Mutating a minibinder against a Psychromonas DUF4404 protein

A binder for this site on the DUF4404 domain-containing protein from Psychromonas had to accommodate mixed chemistry. The surface is mostly helical, with isoleucines and leucines lying among acidic, basic and small polar side chains, and covering the hydrocarbon risks stripping water from its polar neighbours. No experimental data stand behind the structures or binding outcomes described here; both are predictions.

Target sequence: MAIKKVKSEVEKLSAILDEDLIADKCTAGDLRQVHDQLQEAIKSGDPAKLIRDKKIAQQLIVFEETNPVVGKVIKDLILALSSMGI

Starting minibinder, 92 residues: SEELKEEVEEVEEELENLSPEVRERWEDMNFRILKVLFKYEPEGEEGLEKAVAEAEKIFEEFKRENPPEGGMDYDEAYEVMLKHHIAMIQAN

Computed backbone of the complex, before any changes:
């Protein structure tokens, strides 16, 4: 199920952030903000809402392209969010 | 629609019959298509035509590299996923 996959990828992202594995502090801070928005969207019951926000979708794509530590997690997250549909 | 959601779920179940390598390449293909759809979304209907044309090239590349396996109809699955991704991006 897509929601289970979204939750799983968000947990992986939490672990990466909690272990300080991202060297660039500005990048880690920006990613933490998106992570917190993802958790809030999960609690509200509509996590796919975030991928429909073009600014957030663009941020996720940039994270995937520029951050090898999180790249796979972000890609899998984008795919899971998109598969939940409208 | 509920029918499209059911079709997407069927595709996702069928992916489990693929080898891990082919499944990963299928996921890479769909991720590339999503990025193309997002890139052209601001151009409206004209952008959609460009995005679909690029998606077709990406899918043809996948088909050349990955013979059918697991009983999965790649053409049918591609059409379901493309339709779904377009609908998702067009929703507000």
């Amino acid at each position: 199920m897509a929601i289970k996959k979204v939750k799983s990828e968000v947990e992986k992202l939490s672990a990466i952030l909690d272990e300080d594995l991202i060297a660039d502090k500005c990048t880690a801070g920006d990613l933490r903000q998106v992570h917190d928005q993802l958790q809030e969207a999960i609690k509200s019951g509509d996590p796919a809402k975030l991928i429909r926000d073009k600014k957030i979708a663009q941020q996720l794509i940039v994270f995937e392209e520029t951050n090898p530590v999180v790249g796979k997690v972000i890609k899998d997250l984008i795919l899971a969010l998109s598969s939940m549909g409208i | 629609s509920e029918e499209l959601k059911e079709e997407v779920e069927e595709v996702e179940e069928e992916l489990e019959n693929l080898s891990p390598e082919v499944r990963e390449r299928w996921e890479d293909m769909n991720f590339r298509i999503l990025k193309v759809l997002f890139k052209y979304e601001p151009e409206g209907e004209e952008g959609l035509e460009k995005a679909v044309a690029e998606a077709e090239k990406i899918f043809e590349e996948f088909k050349r590299e990955n013979p059918p396996e697991g009983g999965m109809d790649y053409d049918e699955a591609y059409e379901v996923m493309l339709k779904h991704h377009i609908a998702m991006i067009q929703a507000n």

At the start, the binder's second helix made most of the contacts, while its fourth helix and the following loop met the target's C-terminal end. Each variant was made from the best design so far, called the parent sequence. Residues belong to the binder unless marked as the target's.

The first variant combined L34F and E41N in helix 2, where L34 rested on target S82 and E41 formed a salt bridge with target K54. Relative to the parent sequence, the pair weakened the predicted association and was dropped. F34 reached target I51 and I78, but N41 had no stable partner. The lost salt bridge may have outweighed the new packing, although neither mutation was tested alone.

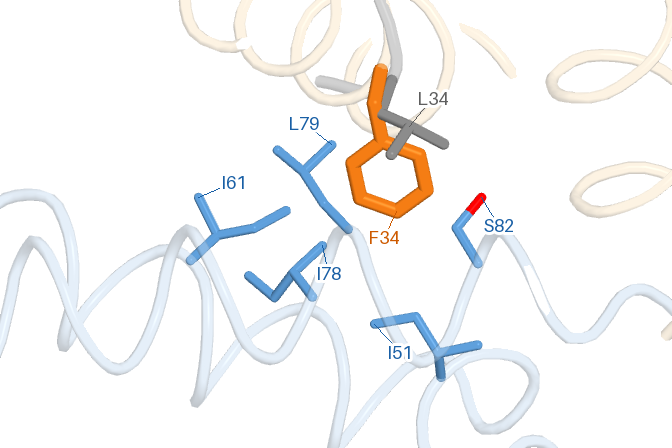
L34F near target I51, I61, I78, L79 and S82, with the old side chain gray, the new one orange and target residues blue. These views use one predicted model apiece and draw its polar contacts as dashes; some don't hold up in repeat predictions, and the text doesn't count them.

D28N and K35N removed opposite charges from helix 2. D28 had paired with target K75, while K35 lay against target I61 and bridged to target E64 and E65. The mutations greatly weakened modelled binding and were not kept. The variant could not be placed reliably on the target, plausibly because short, neutral amides could not replace those ion pairs.

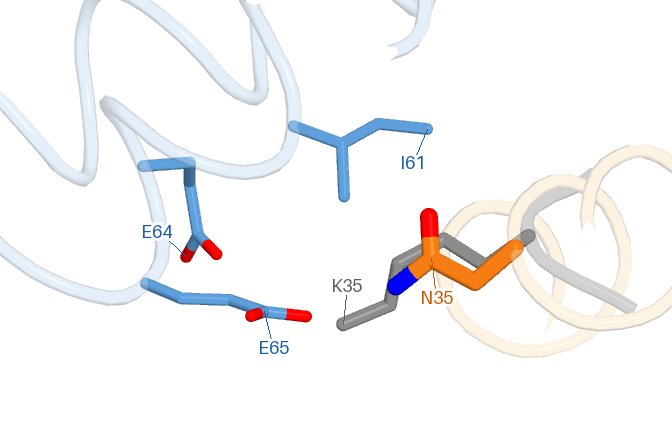
K35N beside target I61, E64 and E65.

Next came N30Q in helix 2 and H84K in helix 4. N30 only grazed target L79, and H84 hydrogen-bonded to the backbone of target S82. The result was predicted to be a better binder and became the parent sequence. Q30 remained marginal, whereas K84 hydrogen-bonded to target S82 and S83 and packed against them and target I86. M88 also gained target I51, while L34 left target S82. Lysine's flexible stem and terminal amine probably suited this mix of hydrocarbon and oxygen atoms, though Q30 may have contributed.

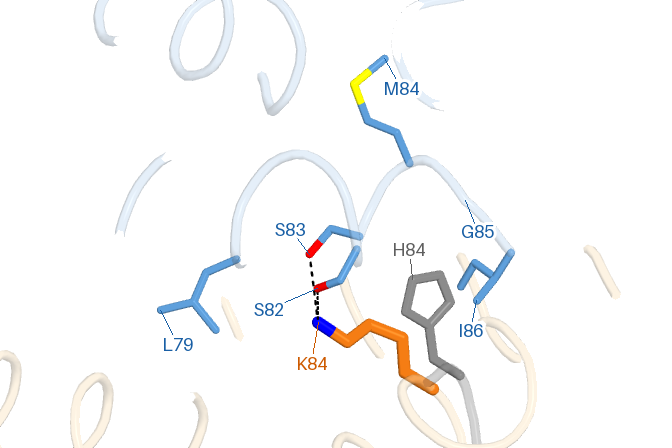
H84K among target L79, S82, S83, M84, G85 and I86.

V8L changed a helix 1 residue that brushed target I86, and K35R changed the lysine serving target I61, E64 and E65. By the model's reckoning, this variant was a much weaker binder than the parent sequence, which was retained. Yet R35 kept the salt bridges and L8 still brushed target I86. F31 lost target L79 and K84 loosened its hold on the target serines, so added bulk at either site may have shifted the binder, but the contacts hardly explained so large a loss.

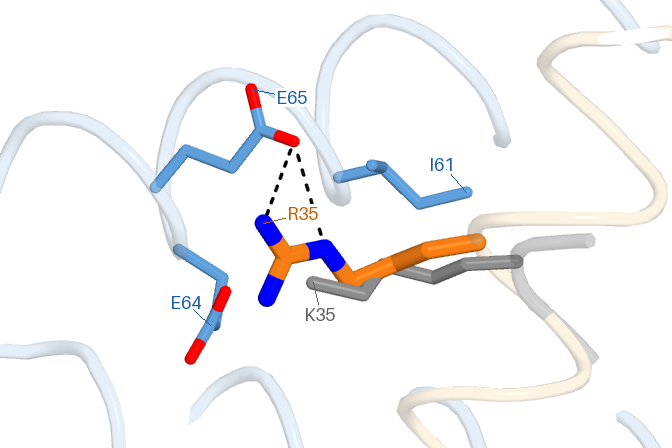
K35R with target I61, E64 and E65.

E27K and F31M lay a turn apart on helix 2. E27 sat near the like charge of target D76, and F31 covered target E64, K75, I78 and L79. This variant was computed to bind the target better, and both mutations were carried forward. K27 formed a salt bridge with target D76 and lay along target K75 and L79, despite the nearby target K72. M31 kept the phenylalanine's contacts except target E64, and E24 gained salt bridges to target K72 and K75. Turning repulsion into attraction was a likely benefit, but could not be separated from the methionine's effect.

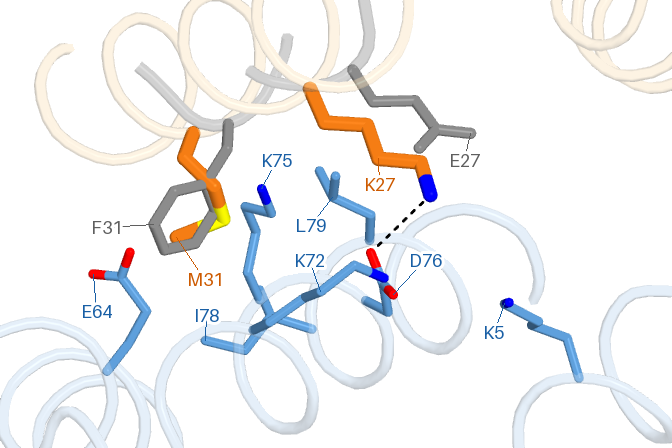
F31M and E27K with target E64, K72, K75, D76, I78 and L79.

Q90K altered a helix 4 residue with no persistent target contact. It did not appreciably alter the predicted association, and Q90 stayed. The lysine found no partner either, which presumably made its charge unimportant.

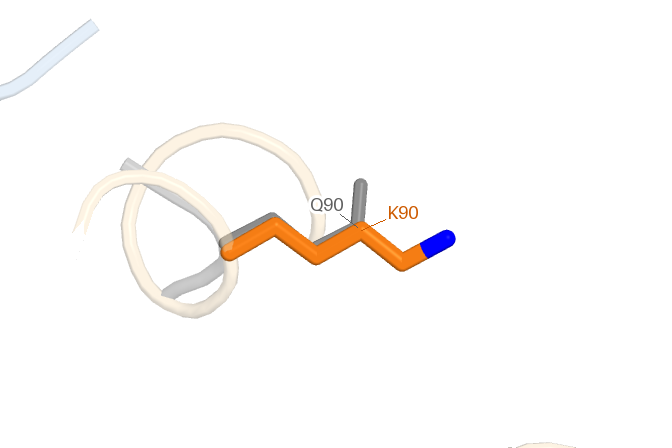
Q90K, with no target residue near enough to draw.

K5E was paired with K35Q. K5, in helix 1, leaned on target I86, and K35 engaged target I61, E64 and E65. Together they sharply weakened computed binding and were discarded. Q35 still touched target I61 but offered only a hydrogen bond to target E65 in place of the salt bridges. E5 moved to target G85, L4 lost target I86, and K84 lost its hydrogen bonds to the target serines. Neutralizing position 35 was a plausible cause, although both regions were disturbed.

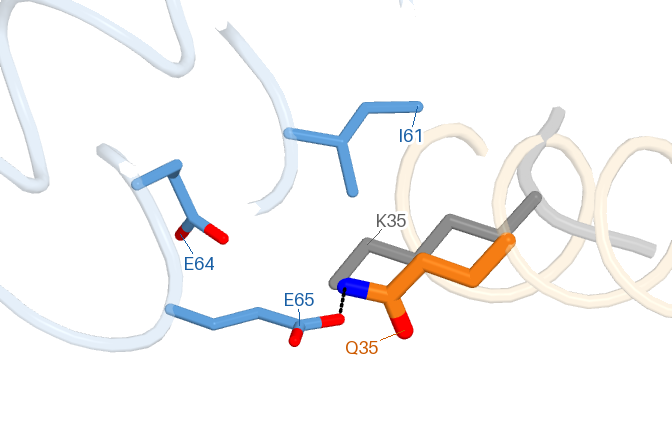
K35Q facing target I61, E64 and E65.

Q30P and A87S replaced a glutamine that skimmed target L79 and a helix 4 alanine set against target I86. They were predicted to leave a far poorer binder, so the parent sequence stood. No dependable binding arrangement emerged. Proline lacks a backbone amide hydrogen and may have distorted helix 2, while serine may have placed a hydroxyl awkwardly against hydrocarbon.

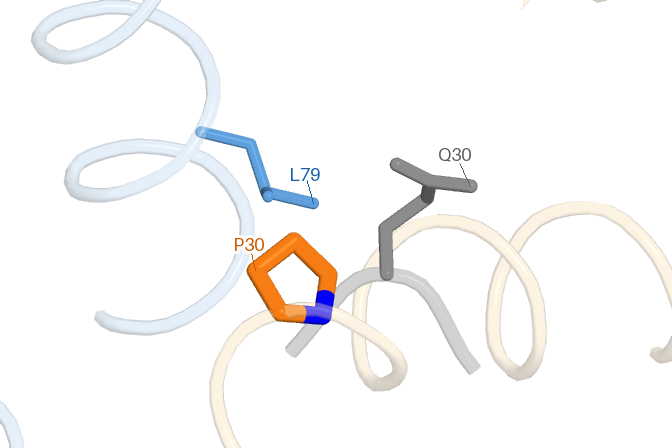
Q30P laid onto the parent's pose, near target L79.

K5I changed only the helix 1 lysine resting on target I86. In the model, this variant was about as good a binder as the parent sequence, and it was not adopted. I5 also packed against target I86, suggesting that hydrocarbon contact here could serve without a positive charge.

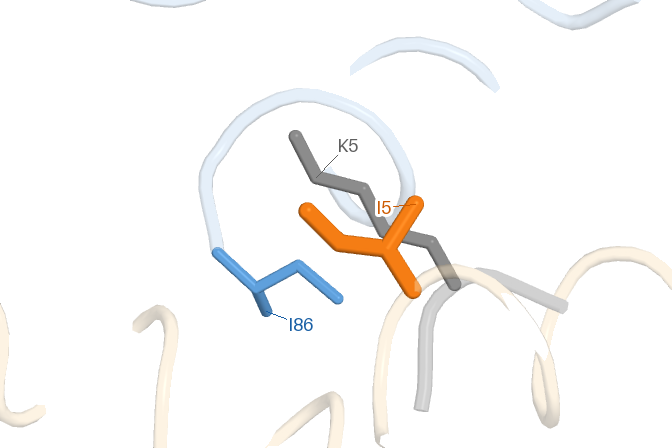
K5I next to target I86.

D28I and K35L put hydrophobic side chains where D28 had paired with target K75, and K35 with target E64 and E65. The variant was expected to bind the target far worse and was set aside. Its position on the target was uncertain. Leucine might have covered target I61, but neither replacement could complement the surrounding charges.

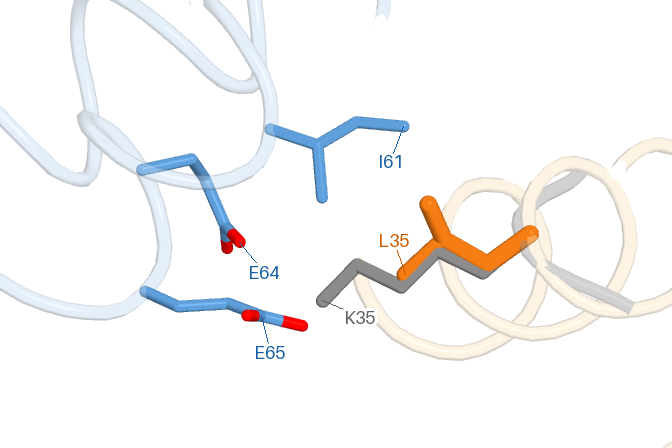
K35L laid onto the parent's pose, with target I61, E64 and E65.

L34Y enlarged a helix 2 residue that by then made only glancing contact with target I78. Relative to the parent sequence, it strengthened the predicted association and was kept. Y34 packed against target I61 and I78. Meanwhile V8 settled onto target I86, F38 onto target K54, and Q30 onto target L79, which M31 released. This gain belonged to a single mutation, probably because the ring filled space between the target isoleucines. The earlier phenylalanine had not engaged target I61, although it came with E41N in a different background.

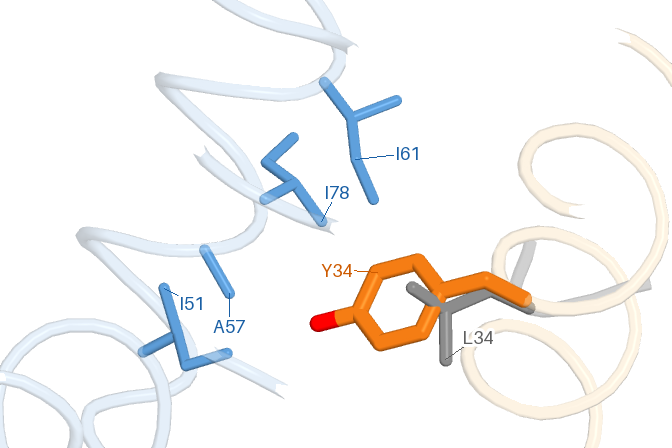
L34Y among target I51, A57, I61 and I78.

K35M exchanged the lysine contacting target I61, E64 and E65 for an uncharged chain of similar shape. It severely weakened modelled binding, and K35 was retained. The complex could not be modelled with confidence. With no second mutation involved, the loss traced to position 35 and suggested that a long hydrophobic stem was insufficient without the amine.

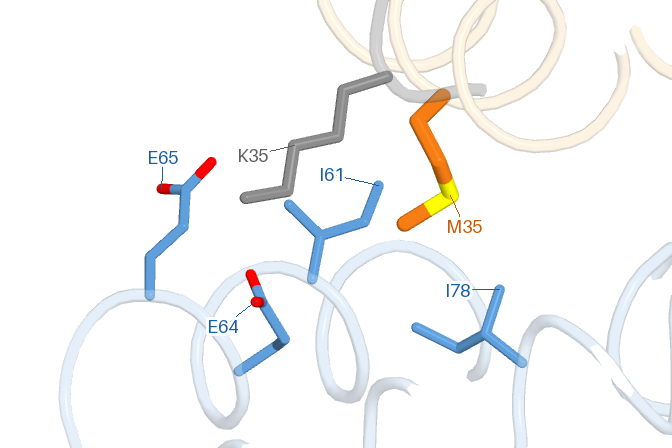
K35M with target I61, E64, E65 and I78.

R23Q neutralized a helix 2 arginine that had no regular partner on the target. It was predicted to leave an essentially unchanged binder and was not carried forward. Q23 also stayed clear of the target, and a new contact between N92 and target K54 brought no evident benefit.

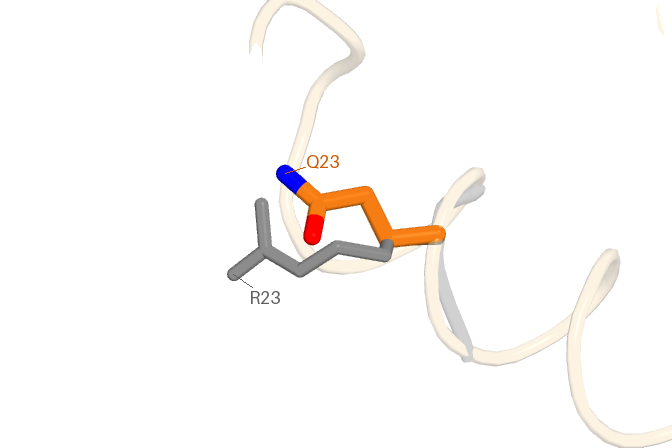
R23Q, with no target residue within drawing range.

D28E lengthened the acid paired with target K75, while K35L replaced the lysine at target I61, E64 and E65. By the model's estimate, the variant was a far weaker binder than the parent sequence, which stayed. No trustworthy placement was found. Since position 28 kept its charge, loss of the lysine was the likelier cause, in line with K35M.

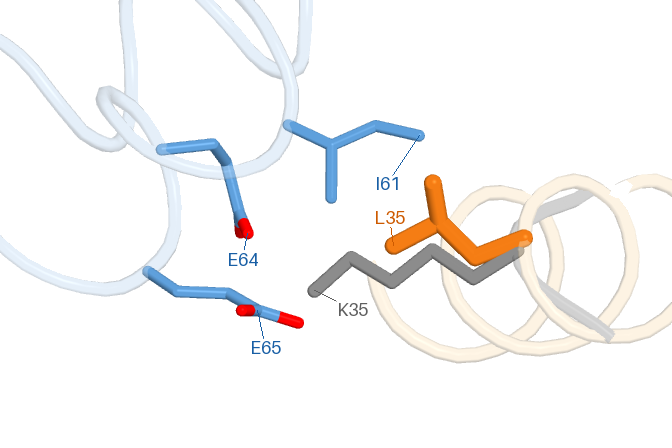
K35L overlaid on the parent's pose, beside target I61, E64 and E65.

K5S came with Y34W. K5 packed against target I86 and hydrogen-bonded to its backbone, and Y34 lay on target I61 and I78. The variant was computed to bind worse and was dropped. S5 scarcely reached target I86, and W34 touched target I51 and I78 but not I61, as phenylalanine had. Ring fit may have mattered more than size, though shortening residue 5 could also account for the loss.

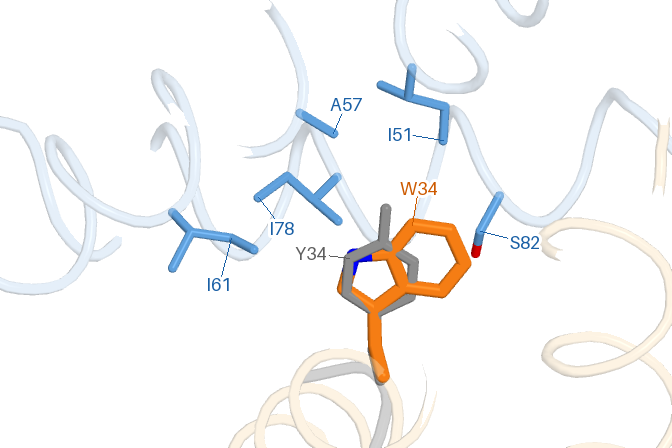
Y34W among target I51, A57, I61, I78 and S82.

E24L removed a helix 2 acid that bridged to target K72 and K75 but also lay near target D76, and A91G trimmed a loop residue grazing target R52. The predicted association was about the same, and neither was adopted. L24 only brushed target K75, G91 made no lasting contact, and K27 slipped off target K75. Those salt bridges may have been worth little, or relief from repulsion may have offset their loss.

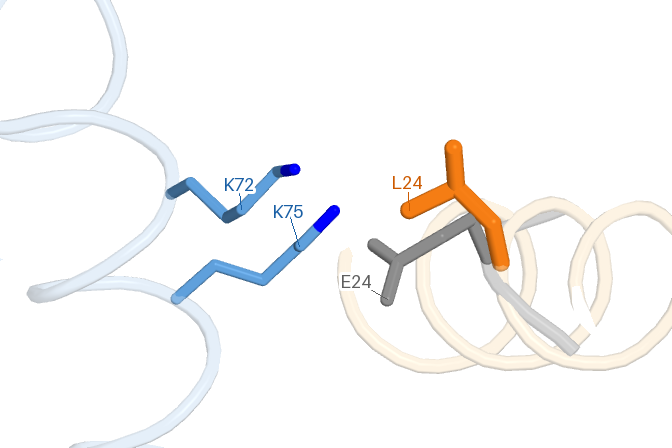
E24L near target K72 and K75.

K84A truncated the helix 4 lysine that hydrogen-bonded to target S82 and S83 and touched target I86. It weakened predicted binding, so K84 remained. A84 kept only the contact with target I86. H85 picked up a hydrogen bond to target S82, apparently too little to replace the lysine's interactions.

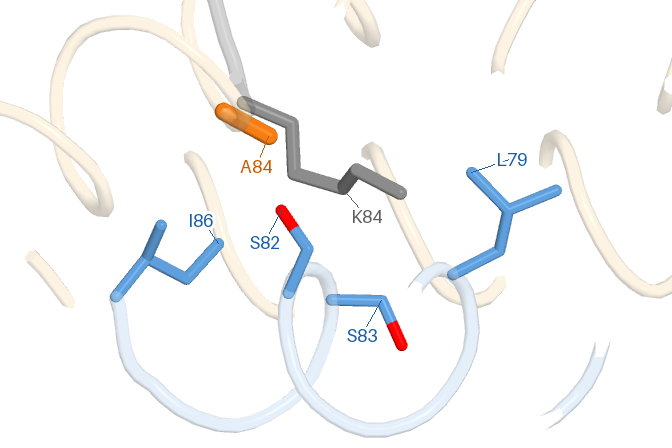
K84A with target L79, S82, S83 and I86.

E12R and K84R changed residues that both hydrogen-bonded to target S83, E12 from helix 1 and K84 from helix 4. They were predicted to leave a poorer binder and were not kept. R12 bonded instead to the backbone of target M84, and R84 lay on target S83 and M84 without the serine hydrogen bonds. L4 and K5 lost target I86, although L15 and Q30 gained contacts there. The bulky arginines seemed to rearrange the fit around the target's tail, but their separate effects were unresolved.

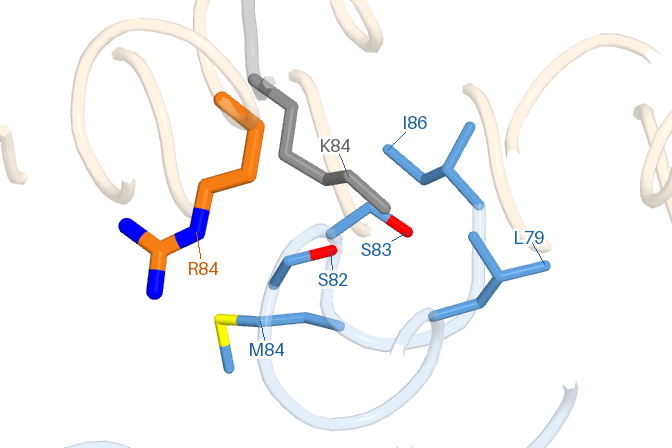
K84R with target L79, S82, S83, M84 and I86.

The best design overall carried E27K, N30Q, F31M, L34Y and H84K. It was predicted to bind far better than the starting design, with a confidently modelled interface.

Final sequence: SEELKEEVEEVEEELENLSPEVRERWKDMQMRIYKVLFKYEPEGEEGLEKAVAEAEKIFEEFKRENPPEGGMDYDEAYEVMLKKHIAMIQAN

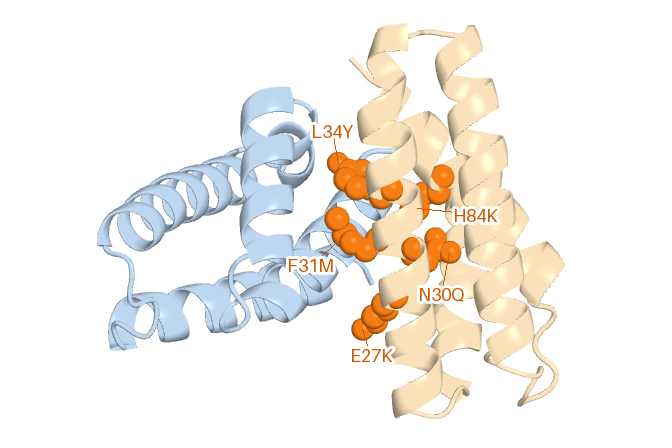
The whole final complex, with the target pale blue, the binder pale orange and side chains that differ from the start as orange spheres.

Taken together, the predictions favored a helix 2 with a hydrophobic centre and matched charges around it. M31, Y34 and F38 covered the patch around target I61 and I78, with tyrosine the best-supported choice at 34. The clearest preference was lysine at 35, facing target E64 and E65. Every variant that replaced it fared far worse, even the one with arginine, though only methionine was tested alone. The favored design also set a lysine at 27 against target D76, and acids at 28 and 41 against target K75 and K54, none of them tested in isolation.

At the target's tail, the predictions favored lysine at 84 for hydrogen bonding to target S82 and S83, accompanied by packing from M88 and by hydrocarbon from positions 4, 5 and 8 around target I86. Positions 23, 24, 90 and 91 tolerated the mutations tried. The changes to avoid, on this computed evidence, were neutralizing position 35, truncating position 84 and, less certainly, putting proline into helix 2 or arginines beside the target serines.